Student: The target is a DUF47 family protein with this sequence: MSKKSWIGGIYLKQEGGYEIILRSLNHYKKRLQTIHASPELKEAAAMFAPVLQSQARKRLPIIEETIEKINQYLLDSASAQTLEENLETIEKSLECRKSDIEKAEETGKEYFIKLVGNVQDAKKDTELIENALIKIKKYLE

The starting binder is a nanobody with this sequence: QLQLVESGGGLVQAGGSMRLSCAASRNIIYYGFGWHRQAPGKQRELVAKIWGTSPYSADSVKGRFTISRDNTKNTVYLQMNSLKVEDTAVYYCAALNERTFRSYWGQGTQVTVSS

Where do they meet?

Tutor: On a largely helical surface. Target Ala44, Ala45, Met47, Phe48, Val51 and Leu52 form a hydrophobic patch, covered by the nanobody's CDR2 and CDR3 loops and some framework residues. CDR3 also reaches a charged region that includes target Arg31, Arg59, Glu91, Glu95 and Lys103. Numbering is sequential along each chain, not an antibody scheme. Every structure and binding outcome here is computed, not measured. Each round is compared with the best design so far, the reference.

Student: The first round changes binder glycine 32 to tryptophan and glycine 34 to phenylalanine. What happens?

Tutor: Predicted binding is weaker, so the start remains the reference. These CDR1 glycines only graze the target, Gly32 at target Phe48 and Gly34 at target Met47. With both rings added, the model cannot place the binder reliably. Crowding is plausible, but there are no dependable contacts to confirm it.

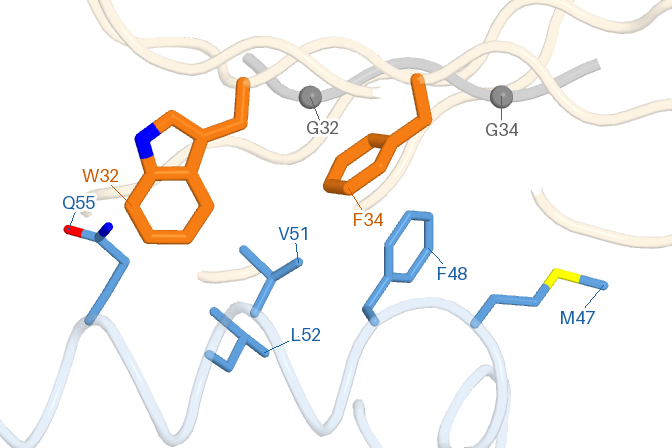
Binder glycine 32 to tryptophan and glycine 34 to phenylalanine, with old side chains gray, new ones orange, and target residues, including Met47 and Phe48, blue. Here and below, any dashes link polar atoms that lie close in one sampled model; some don't hold up in repeat predictions, and the text doesn't count them.

Student: What about leucine 96 to valine with glutamate 98 to aspartate, in CDR3?

Tutor: This design is expected to be a stronger binder and becomes the reference. Both side chains shorten while keeping their character. Binder Val96 still rests against target Ala45 and Phe48, trading Leu52 for Ala44, and binder Asp98 retains the salt bridge to target Arg59. Binder Ser103 also gains a hydrogen bond to the backbone of target Ala45. The loop may settle more snugly, though neither change can be credited alone.

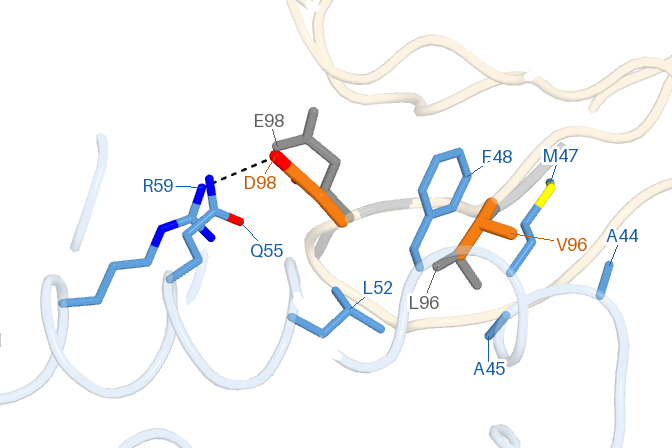
Binder leucine 96 to valine and glutamate 98 to aspartate, with target Ala44, Ala45, Phe48, Leu52 and Arg59.

Student: And tryptophan 51 to tyrosine, in CDR2?

Tutor: It is predicted to bind worse. Binder Trp51 spans target Phe48, Val51 and Leu52, whereas tyrosine misses Leu52. The broader ring system probably covers this hydrophobic patch better, and tryptophan stays.

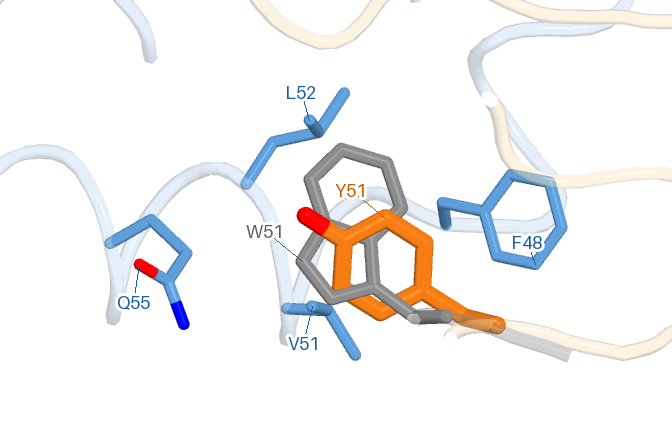
Binder tryptophan 51 to tyrosine, with target Phe48, Val51 and Leu52.

Student: How does binder glycine 34 to tryptophan fare?

Tutor: That change is expected to reduce affinity and is dropped. Where glycine hardly reaches target Met47, tryptophan lies against Ala44, Met47 and Phe48. However, binder Val96 loses target Ala44 and Ala45, and binder Ser103 loses its bond to Ala45. The ring seems to gain contacts by displacing its neighbours, so more local contact need not help the whole interface.

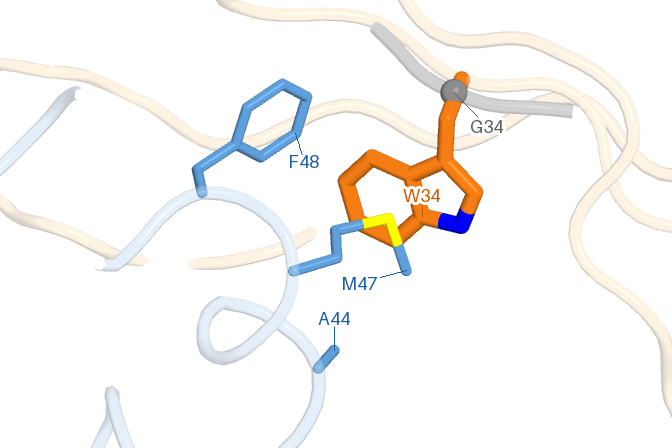
Binder glycine 34 to tryptophan, with target Ala44, Met47 and Phe48.

Student: What does threonine 100 to isoleucine do in CDR3?

Tutor: Predicted binding is stronger, and Ile100 joins the reference. Threonine sits against target Ser99, its backbone bonded to target Lys103. Isoleucine instead leans on target Glu95 and Cys96, its backbone bonded to target Arg31. Binder Arg99 gains backbone hydrogen bonds to target Tyr28 and Arg59, and binder Val96 reaches target Leu52. The more hydrophobic side chain appears to reseat the loop, outweighing losses that include binder Asp98's salt bridge.

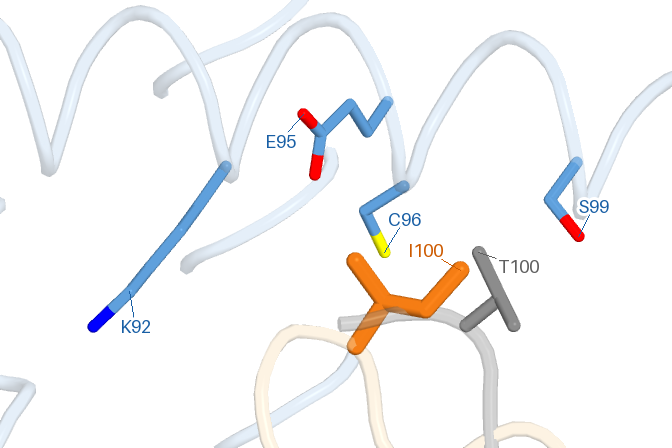
Binder threonine 100 to isoleucine, with target Glu95, Cys96 and Ser99.

Student: And glycine 32 to serine, in CDR1?

Tutor: This is expected to enhance affinity, so it is carried forward. Serine makes real contact with target Phe48, which glycine only brushes, and binder Trp105 gains a hydrogen bond to target Glu43. A small side chain may fill the gap without crowding.

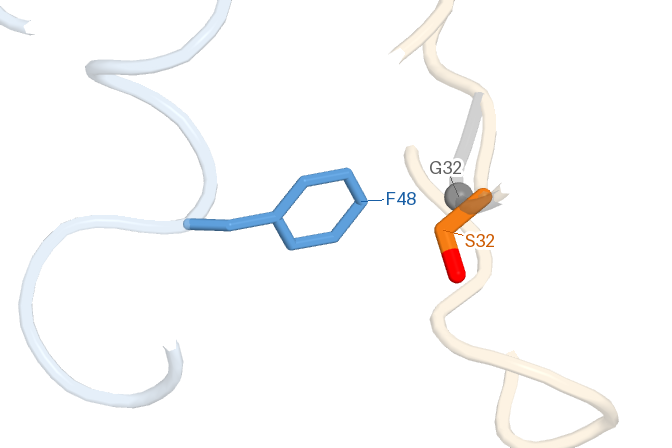
Binder glycine 32 to serine, with target Phe48.

Student: What happens with phenylalanine 101 to tyrosine, in CDR3?

Tutor: Predicted binding is much weaker, and phenylalanine stays. Its ring nestles among target Leu32, Ile35, Leu52, Gln55 and Arg59. Tyrosine keeps the hydrophobic partners but loses Gln55 and Arg59, while binder Ile100 loses its backbone bond to target Arg31. The added hydroxyl probably fits poorly in this largely nonpolar pocket. New salt bridges from binder Arg102 to target Glu102 and Glu106 do not compensate.

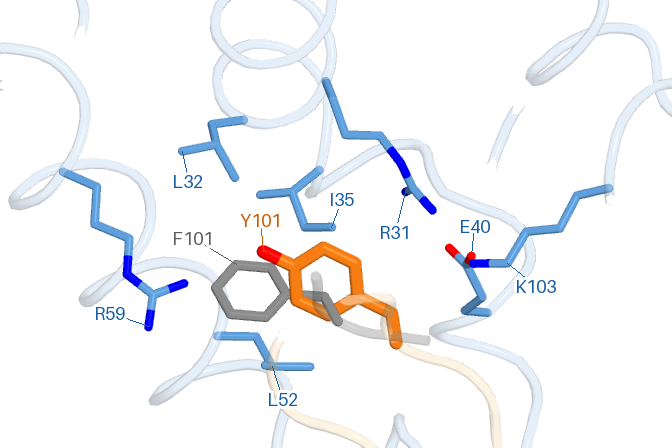
Binder phenylalanine 101 to tyrosine, with target Arg31, Leu32, Ile35, Leu52 and Arg59.

Student: Suppose the binder takes arginine 102 to asparagine and serine 103 to tyrosine?

Tutor: It is expected to be a far weaker binder, so neither is kept. In CDR3, Arg102 forms salt bridges with target Glu40 and Asp100 and hydrogen bonds with target Ser99. The short, neutral asparagine retains only a bond to Ser99. Binder Tyr103 lies against target Glu40, Glu43 and Ala44 but gives up serine's hydrogen bonds to Glu40. Losing this polar network is the likely cost, though the round cannot divide it between the changes.

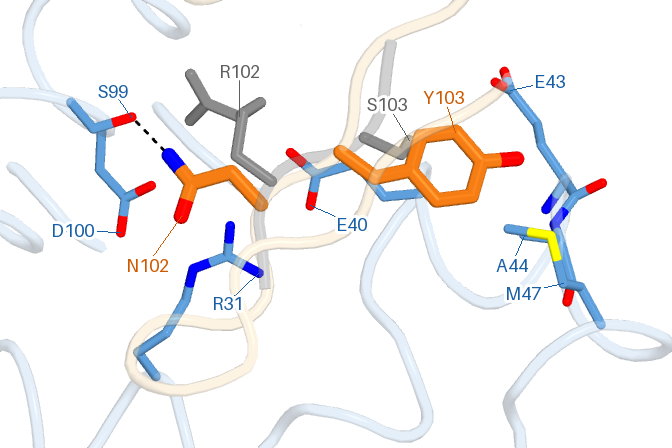
Binder arginine 102 to asparagine and serine 103 to tyrosine, with target Glu40, Glu43, Ser99 and Asp100.

Student: How about lysine 49 to asparagine in CDR2, with alanine 94 to asparagine in CDR3?

Tutor: The pair is predicted to bind worse, leaving the reference unchanged. Binder Lys49 runs along target Met47 and Phe48 and hydrogen bonds to the Met47 backbone, while asparagine keeps only Phe48. Binder Asn94 meets target Ala44, which alanine scarcely reaches, but binder His36 and Leu46 both lose target Met47. Uncovering that methionine may explain the result.

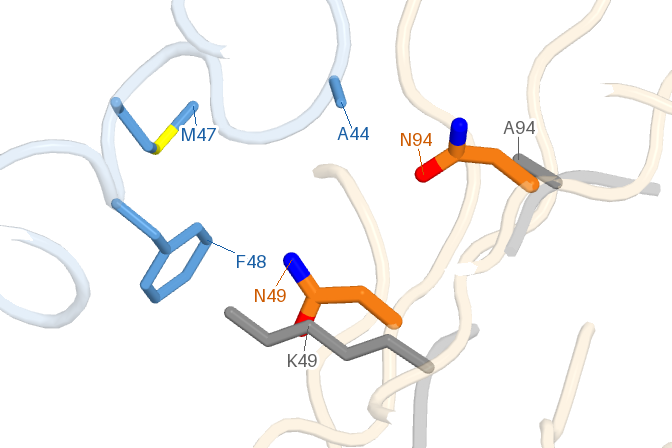
Binder lysine 49 to asparagine and alanine 94 to asparagine, with target Ala44, Met47 and Phe48.

Student: And binder valine 96 to tyrosine with isoleucine 100 to threonine?

Tutor: Together they are expected to reduce affinity sharply, and both are discarded. Tyrosine touches the same target residues as valine: Ala45, Phe48 and Leu52. Threonine returns to target Ser99 and Lys103, and the loop's backbone bonds to target Tyr28, Arg31 and Arg59 disappear. This looks like a reversal of the earlier reseating, though tyrosine's bulk may contribute.

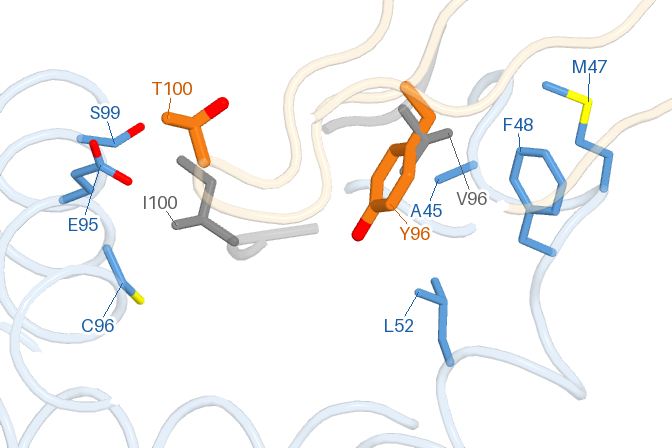
Binder valine 96 to tyrosine and isoleucine 100 to threonine, with target Phe48, Leu52, Glu95, Cys96 and Ser99.

Student: What does binder arginine 102 to leucine do?

Tutor: It is predicted to bind far worse, so arginine remains. Leucine touches only target Lys103, giving up the salt bridges to target Glu40 and Asp100 and the bonds to Ser99. This single change suggests that arginine's reach and polar tip are worth more than any repulsion from nearby target Arg31 and Lys103.

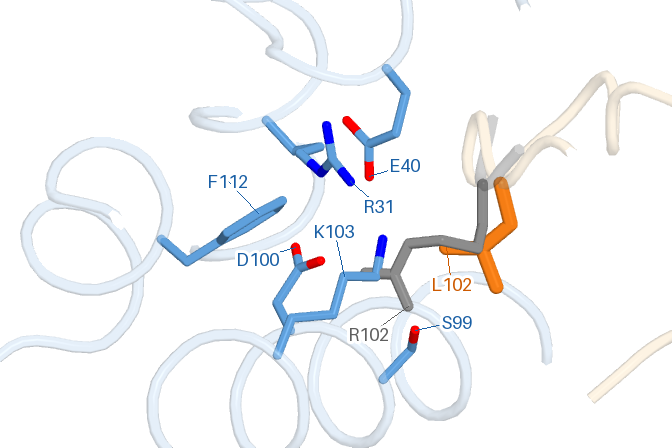
Binder arginine 102 to leucine, with target Glu40, Ser99, Asp100 and Lys103.

Student: And binder valine 96 to alanine?

Tutor: Much weaker binding is predicted, and valine is retained. Alanine keeps target Phe48 but loses Ala45 and Leu52. Hydrogen bonds from binder Ser103 to target Glu40 and from binder Trp105 to target Glu43 also go. A lone methyl group seems too small to fill this space.

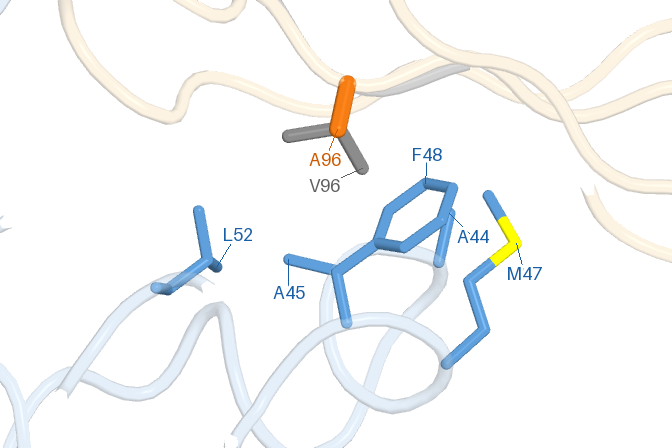
Binder valine 96 to alanine, with target Ala45, Phe48 and Leu52.

Student: What about binder phenylalanine 101 to glutamate with arginine 102 to histidine?

Tutor: That is expected to be a much weaker binder, and the reference stands. No reliable bound arrangement emerges, so any explanation rests on the old contacts. Glutamate would bring a charge among target Leu32, Ile35 and Leu52, and histidine, shorter and mostly neutral, would struggle to replace arginine's salt bridges.

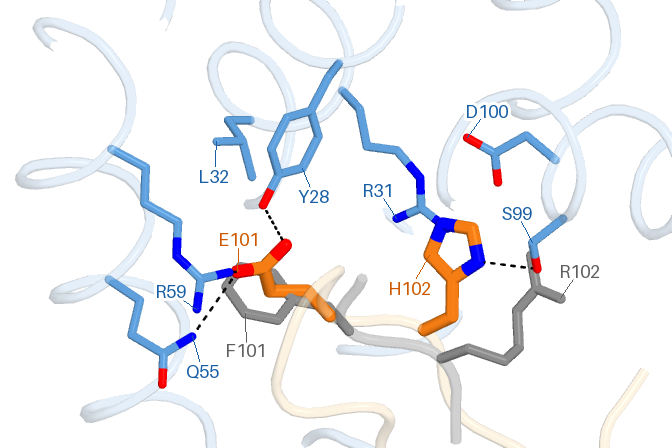
Binder phenylalanine 101 to glutamate and arginine 102 to histidine, with target Arg31, Leu32, Ser99 and Asp100.

Student: How do binder tryptophan 51 to isoleucine and serine 103 to isoleucine fare?

Tutor: Predicted binding is far weaker, so neither is adopted. Binder Ile51 holds only target Val51, losing Phe48 and Leu52. Binder Ile103 keeps the backbone bond to target Glu40 but has no hydroxyl for the side-chain bond, and it leaves target Ala44 and Ala45. Either change could be costly.

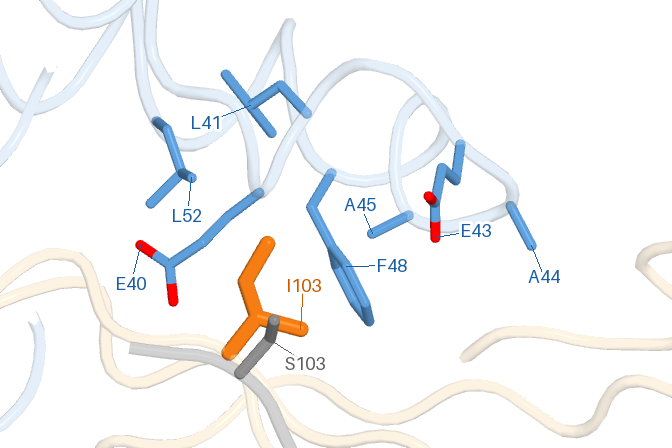
Binder serine 103 to isoleucine, with target Glu40, Ala44 and Ala45.

Student: And arginine 99 to glutamate with phenylalanine 101 to valine, in CDR3?

Tutor: They are expected to reduce affinity greatly and are not kept. Binder Arg99 forms salt bridges with target Glu88, Glu91 and Glu95. Glutamate pairs with target Lys92 instead, but faces the like charge of Glu88. Binder Val101 keeps target Ile35 and Leu52 while losing Leu32, Gln55 and Arg59. Both the reversed charge and the underfilled pocket may matter.

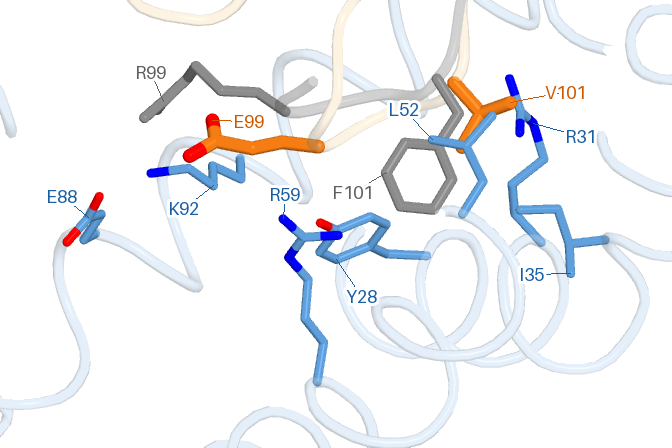
Binder arginine 99 to glutamate and phenylalanine 101 to valine, with target Ile35, Leu52, Arg59, Glu88 and Lys92.

Student: Which design comes out best overall?

Tutor: The one combining glycine 32 to serine, leucine 96 to valine, glutamate 98 to aspartate and threonine 100 to isoleucine. It is predicted to bind far better than the start, with a confidently modelled interface.

Its sequence is: QLQLVESGGGLVQAGGSMRLSCAASRNIIYYSFGWHRQAPGKQRELVAKIWGTSPYSADSVKGRFTISRDNTKNTVYLQMNSLKVEDTAVYYCAAVNDRIFRSYWGQGTQVTVSS

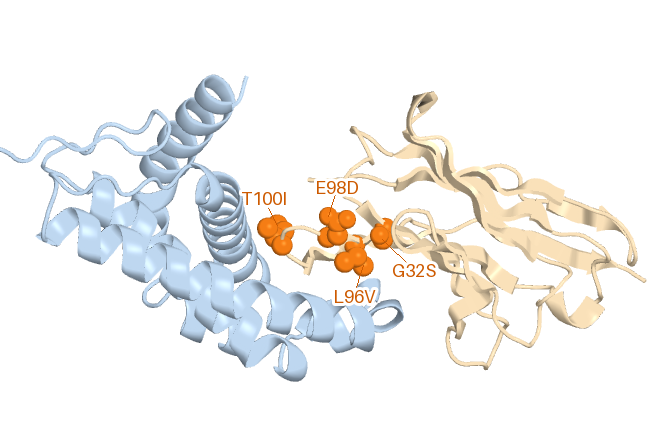
The whole final complex, with the target pale blue, the binder pale orange and side chains that differ from the start as orange spheres.

Student: So what does this target want from a binder?

Tutor: The predictions favor closely fitted cover for the patch around target Met47, Phe48 and Leu52. On the binder, that means a broad tryptophan at 51, a compact, branched valine at 96, a small serine at 32 and probably the long lysine at 49.

Along CDR3, they favor hydrophobic isoleucine at 100 and a phenyl ring without a hydroxyl at 101. The target's acidic residues appear to want polar partners: binder Arg102 for target Glu40 and Asp100 and, judging only from paired changes, binder Arg99 for target Glu88, Glu91 and Glu95, and binder Ser103 for target Glu40.

On the binder, the predictions argue against bulky rings at 34, smaller side chains at 51, alanine at 96, added polarity at 101 and loss of the arginine at 102. New contacts seem worthwhile only when they outweigh those they displace.